# Side-chain swaps in a minibinder against ribosome-binding factor A

Target, ribosome-binding factor A from Spirochaetota: MPELRLKKVETLLQQEISIMINTNKVKDPRVSTLISVFRAEVSKDLNYAKIYVSGMVEEEQIEKSVHALNHAAGFIQAMLRKRLRIKKIPRLSFFQDRSIEEGFIINKKIEGLIS

Starting binder, 76 residues: SSEYEKVLEKALKDVKKKIKKLEKKSPDNSKSEIIEIKVSKNGSAITIKFKIGDKEYFANIIINGKKYLIILAEIN

Structure prediction before any mutation:
């Protein structure tokens, strides 16, 4: 029961933060709009969330974006509070997603469907 | 899972339609070329970099259960 609730919050954070980044709502030029949330991990008490990001930019720009996103974490949390109907928005920390190796098999499936 | 595969197929067909509309707007009738794909560990986030002629684009796909969201924009 609590695990389904956490997964729903994690998915919601992934969607809403990605939308904010991709539509330039963070408004920091160090944040590339080509970055998206690849995974969100929310603590069981909903106090903390780790937000893992990746995108179609060089690693140096991902690092700059992560630094800027962490500086904007309070702003992003406040915007999420206005947008979402959940009582508690976790405190956000941003990290680079480094799970490239496990994506290879899915990449092959996607290439087959689109090409 | 079967639910994931069904929603992924729907999302990719939708992306393909959007890409074909962009190809029609290309002055040289250029076809799209996929440059790079990144996928999250659980498949819920997919980002695709592609080009049509000399213009580059990205498509960000987020899958949530039976639903999906697509953001597509030109890279400047």
């Amino acid at each position: 029961m609590p695990e389904l609730r956490l997964k729903k919050v994690e998915t919601l954070l992934q969607q809403e933060i990605s939308i904010m980044i991709n539509t330039n709502k963070v408004k920091d030029p160090r944040v590339s709009t080509l970055i998206s949330v690849f995974r969100a991990e929310v603590s069981k008490d909903l106090n903390y969330a780790k937000i893992y990001v990746s995108g179609m930019v060089e690693e140096e720009q991902i690092e700059k974006s992560v630094h800027a996103l962490n500086h904007a974490a309070g702003f992003i949390q406040a915007m999420l509070r206005k947008r979402l109907r959940i009582k508690k928005i976790p405190r956000l920390s941003f990290f680079q997603d480094r799970s490239i190796e496990e994506g290879f098999i899915i990449n092959k499936k996607i290439e087959g469907l689109i090409s | 899972s079967s639910e994931y595969e069904k929603v992924l197929e729907k999302a990719l067909k939708d992306v393909k339609k959007k890409i074909k509309k962009l190809e029609k707007k290309s002055p040289d009738n250029s076809k799209s070329e996929i440059i790079e794909i990144k996928v999250s560990k659980n498949g819920s986030a997919i980002t695709i970099k592609f080009k049509i002629g000399d213009k580059e684009y990205f498509a960000n796909i987020i899958i949530n259960g039976k639903k999906y969201l697509i953001i597509l924009a030109e890279i400047n």

The target site spanned a helix bearing Q14, Q15, I19 and N22, a patch of strands and loops around L34, F38 and M56, and a C-terminal helix bearing I106, I110 and I114. The binder met it with a helix and four strands. All structures and binding outcomes here were predicted by modelling, not measured. Each trial made one swap in the incumbent, the best binder so far.

## Trial 1: S40->N

The binder's loop residue S40 rested against target F38. With asparagine there, predicted binding was weaker. The complex could not be modelled with confidence, so no contacts explained the loss.

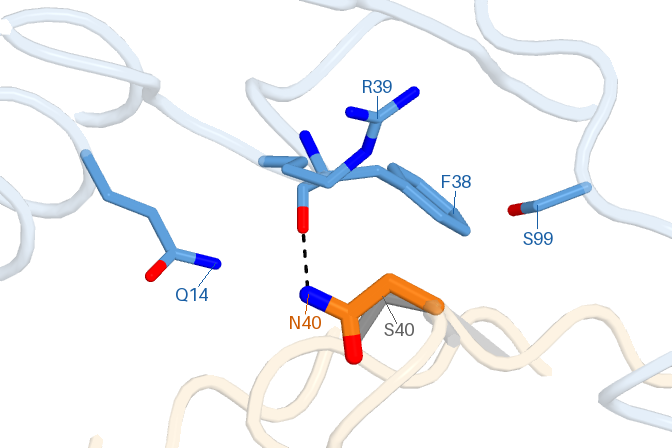
S40->N near target Q14, F38, R39 and S99, with the old side chain gray, the new one orange and target residues blue. Throughout, dashed lines are the polar contacts of just the one model drawn; the description keeps to bonds found in a majority of the models.

## Trial 2: I34->L

I34, in the binder's first strand, touched target I114. The swap left the modelled interaction about the same. Leucine touched target E111 instead, apparently an even trade, and I34 stayed.

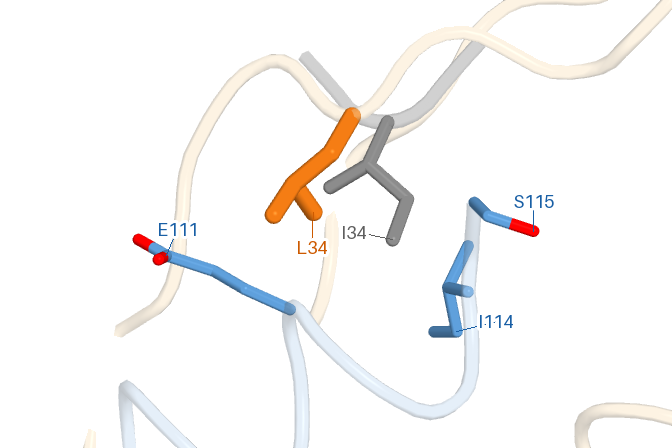
I34->L with target E111, I114 and S115.

## Trial 3: T47->L

In the binder's second strand, T47 contacted target M56. The leucine variant was expected to be a much stronger binder and became the incumbent. L47 reached target S36, F38 and G55 as well as M56. Binder F58 also gained M56, while binder K38 lost target F38. The longer, nonpolar side chain probably filled space that threonine had left open.

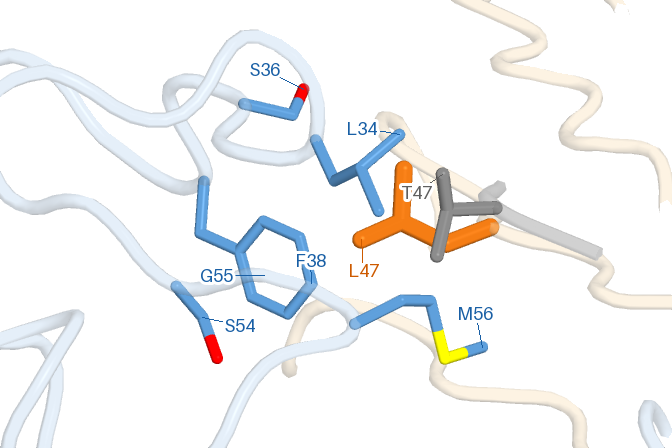
T47->L with target L34, S36, F38, S54, G55 and M56.

## Trial 4: S40->N

This swap was repeated alongside L47, with binder S40 still against target F38. The variant was less likely to bind, by the model. Asparagine kept the contact and hydrogen-bonded to the F38 backbone, so the added bond evidently did not ensure a better fit.

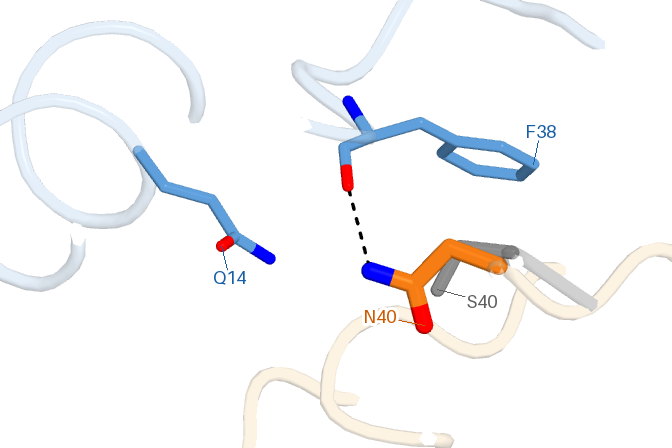
S40->N with target Q14 and F38.

## Trial 5: S44->D

S44, in the same binder loop, hydrogen-bonded to target Q14. Predicted binding became much weaker. Aspartate lost that bond and only grazed Q14, although binder K16 gained target I114. Replacing a hydroxyl with a charged group that cannot donate a hydrogen bond may explain the loss.

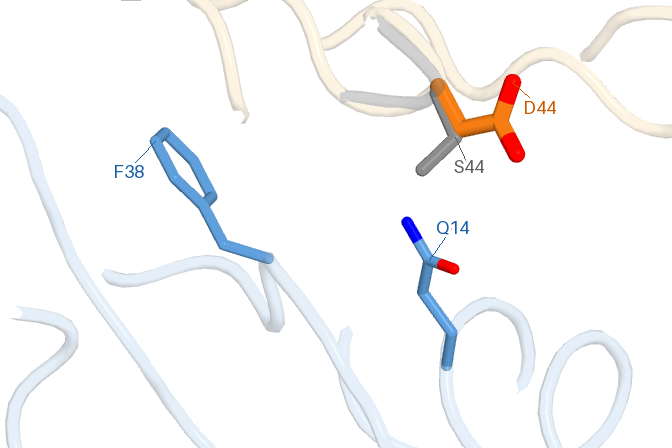
S44->D with target Q14 and F38.

## Trial 6: N42->Y

Binder loop residue N42 only brushed target F38. Tyrosine made little difference to predicted binding and was not kept. Binder I62 gained target Q14, but the new ring found no lasting partner, which probably left its bulk unused.

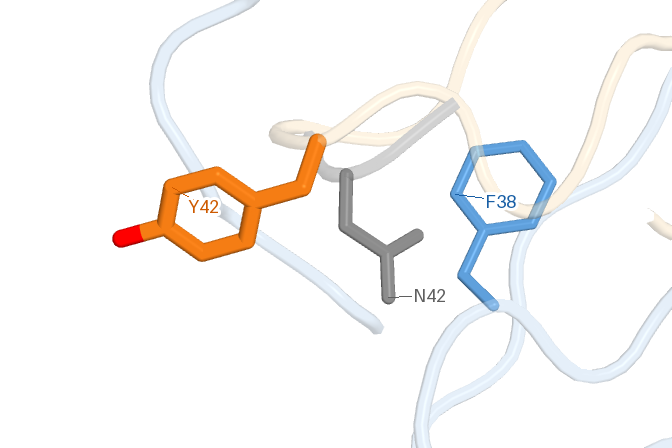
N42->Y with target F38.

## Trial 7: E36->L

E36, in the binder's first strand, lay against target M56. The variant was about as likely to bind, by the model, and E36 stayed. Leucine also touched M56, suggesting that either side chain's carbons could supply this contact.

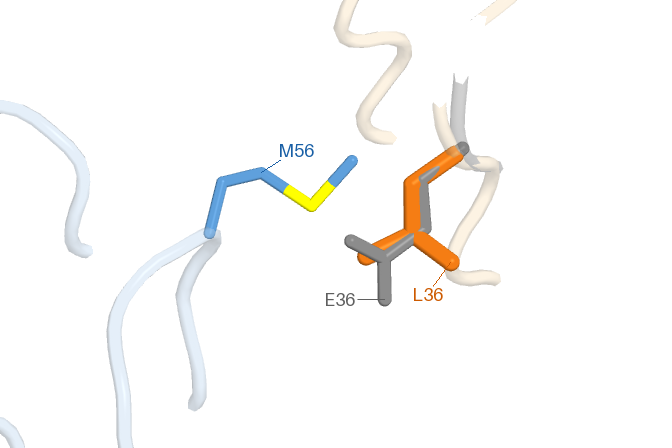
E36->L with target M56.

## Trial 8: K49->G

K49 contacted target M56 from the binder's second strand. The modelled interaction got weaker with glycine, which scarcely reached M56. Lysine's long carbon chain had probably helped cover the methionine, and glycine may also have loosened the strand.

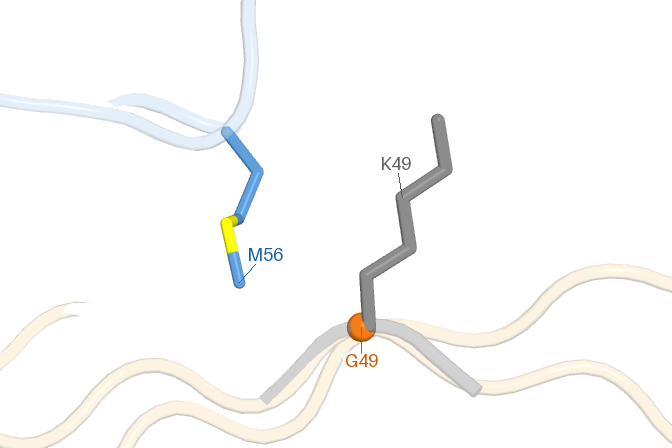
K49->G with target M56.

## Trial 9: G43->H

Binder loop residue G43 had no persistent target contact. Histidine made predicted binding stronger and joined L47 in the incumbent. It hydrogen-bonded to target E101, while binder I62 and L69 gained target Q14 and Q15, respectively. Reaching a previously unused partner plausibly helped, as may the added packing elsewhere.

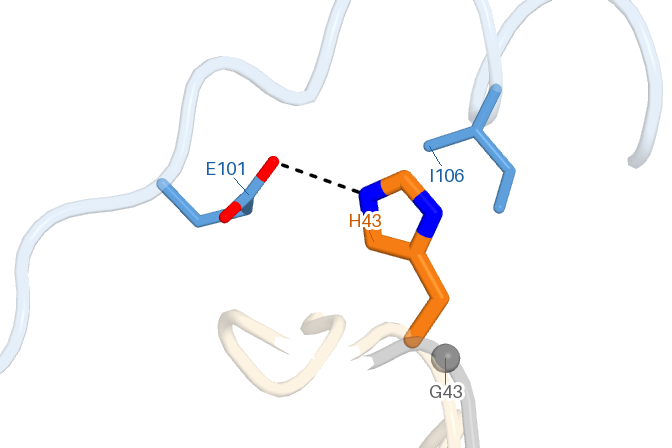
G43->H with target E101 and I106.

## Trial 10: S40->N

With H43 now in the loop, binder S40 still touched target F38. This time the asparagine variant was expected to be a much weaker binder. It again contacted F38 and bonded to its backbone. The contacts did not explain the penalty, though the larger side chain may have strained the loop.

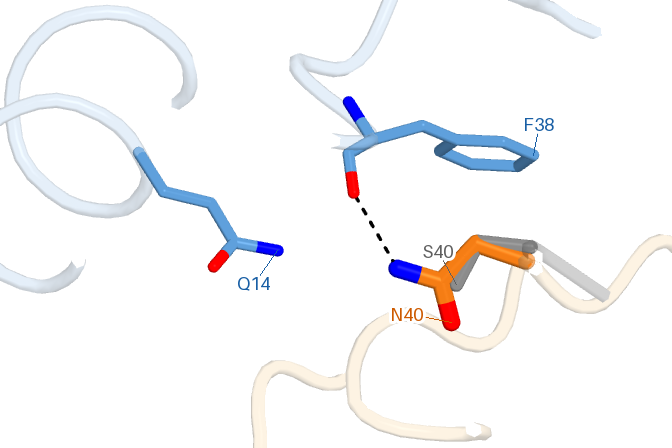
S40->N with target Q14 and F38.

## Trial 11: I37->N

I37, in the binder's first strand, sat against target N107 and I110. The modelled interaction got much weaker. Asparagine retained only I110, and binder L12 lost its own I110 contact, though binder I71 gained target S18. A polar amide probably disrupted the hydrophobic cluster around the target's C-terminal helix.

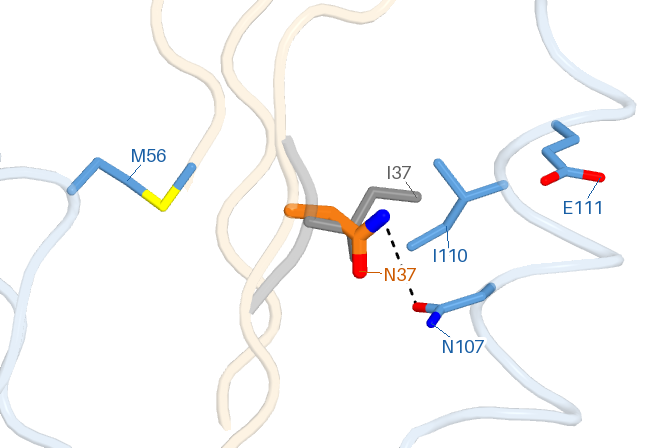
I37->N with target M56, N107, I110 and E111.

## Trial 12: V39->R

Further along that strand, binder V39 touched target I106. Arginine left the design less likely to bind, by the model. The contact survived, but a long, charged side chain presumably suited this nonpolar surface less well than compact valine.

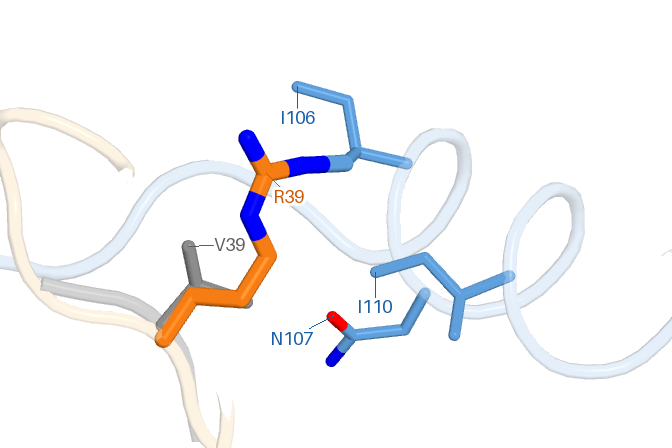
V39->R with target I106, N107 and I110.

## Trial 13: S40->G

This swap removed the binder serine's side chain from beside target F38. Predicted binding was much weaker. Glycine hardly touched F38, and a hydrogen bond gained between binder N64 and target Q15 did not compensate. Together with the asparagine trials, this suggested that the loop needed a small side chain here.

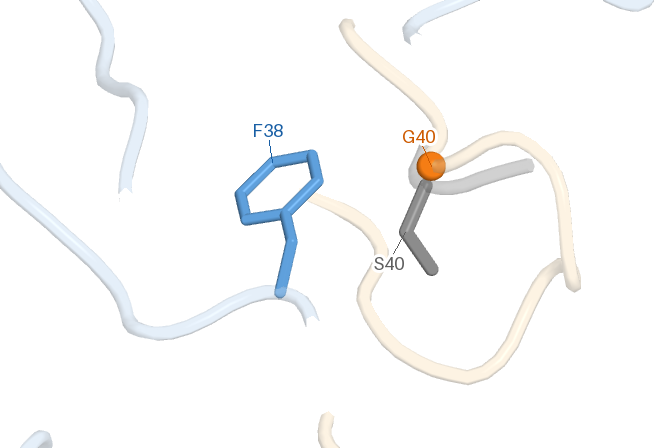
S40->G with target F38.

## Trial 14: L8->H

L8, on the binder's helix, contacted target I106. The histidine variant was expected to be a weaker binder. H8 made only marginal contact with I106, although binder N64 again bonded to target Q15. The polar ring was probably a poorer match for isoleucine.

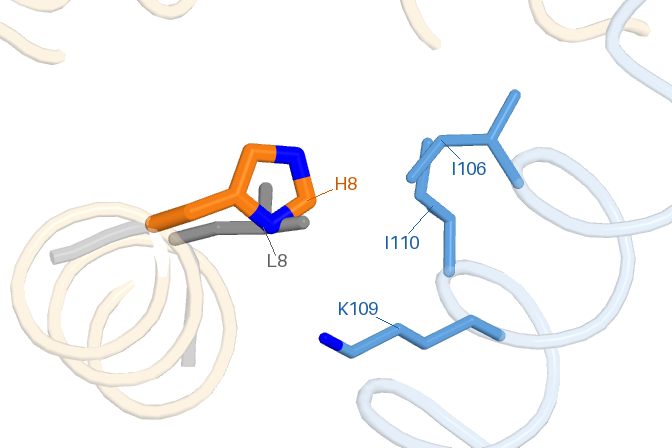
L8->H with target I106, K109 and I110.

## Trial 15: A73->F

A73, in the binder's fourth strand, made no sustained contact with the target. The modelled interaction got stronger, and the swap was carried forward with L47 and H43. Phenylalanine lay against target N22, T33 and L34, apparently covering surface beyond alanine's reach.

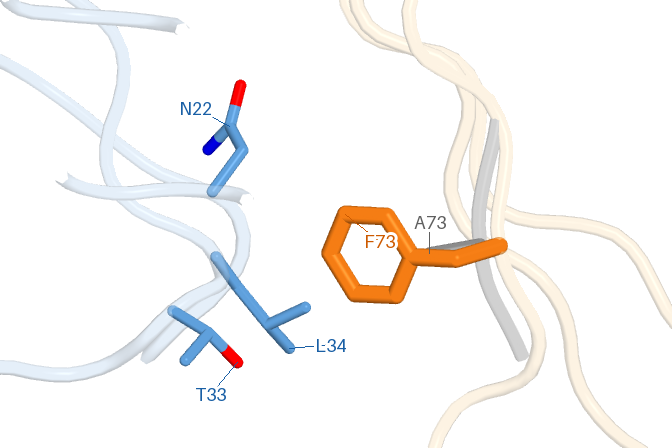
A73->F with target N22, T33 and L34.

## Trial 16: L12->F

Binder helix residue L12 touched target I110, L113 and I114. Predicted binding was essentially unchanged, so leucine stayed. Phenylalanine kept the same partners. Binder L8 gained target K109 and L113, but binder H43 lost target I106 and binder I48 lost target I114. The extra bulk seemed merely to redistribute the packing.

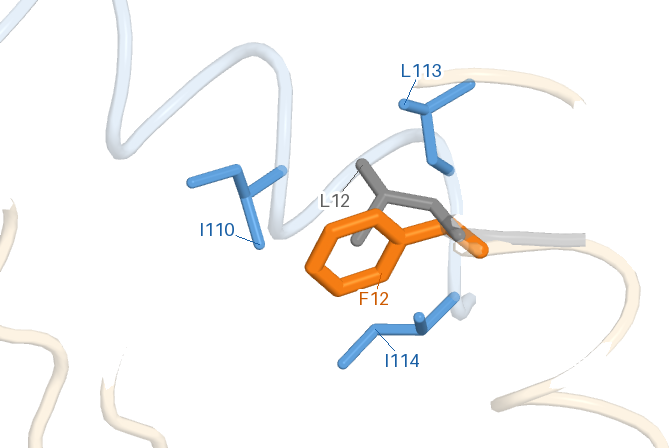
L12->F with target I110, L113 and I114.

## Trial 17: A45->S

A45, in the binder's second strand, rested on target F38. With serine, the design was less likely to bind, by the model. S45 kept F38 and hydrogen-bonded to target S36, while binder I62 lost target Q14. The bond may not have repaid the cost of burying a hydroxyl.

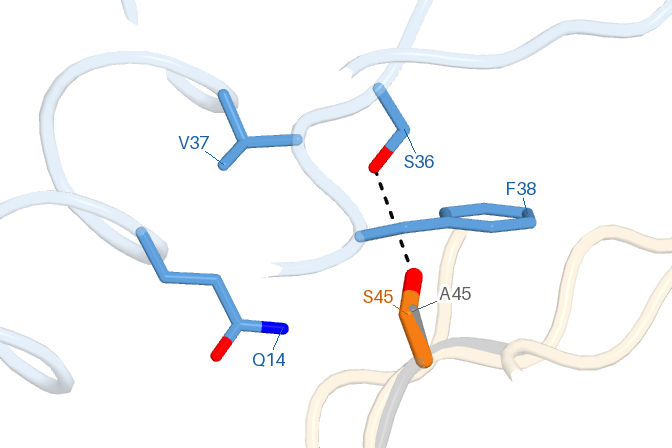
A45->S with target Q14, S36, V37 and F38.

## The final design

The best design combined T47->L, G43->H and A73->F: SSEYEKVLEKALKDVKKKIKKLEKKSPDNSKSEIIEIKVSKNHSAILIKFKIGDKEYFANIIINGKKYLIILFEIN

Its interface was modelled with confidence, and its predicted binding was much stronger than that of the starting binder. Here binder H43 lay against target I106, and its earlier bond to E101 was not evident.

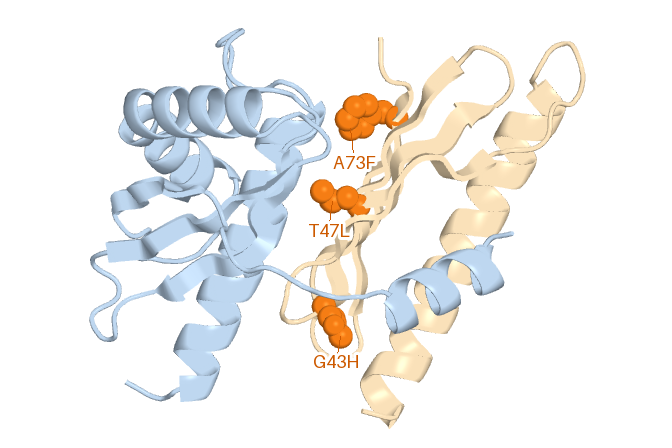
The final complex, with the target pale blue, the binder pale orange and side chains that differ from the start as orange spheres.

## What the predictions favored

The predictions favored nonpolar coverage of the target's F38 and M56 patch, above all by leucine at binder position 47, supported by A45 and the long chain of K49. The target's C-terminal helix called for hydrophobic partners at binder positions 8, 37 and 39, with leucine or phenylalanine serving equally at 12. An aromatic ring at binder position 73 extended the interface to target N22, T33 and L34.

In the binder's loop, the model preferred serine at 40 beside target F38, serine at 44 bonding to target Q14, and histidine at 43 near target E101 and I106. Changes to avoid were polar or charged groups at the hydrophobic contacts, glycine at 40 or 49, asparagine at 40 and aspartate at 44. An extra hydrogen bond alone did not guarantee stronger predicted binding, and added bulk helped only where it reached new target surface.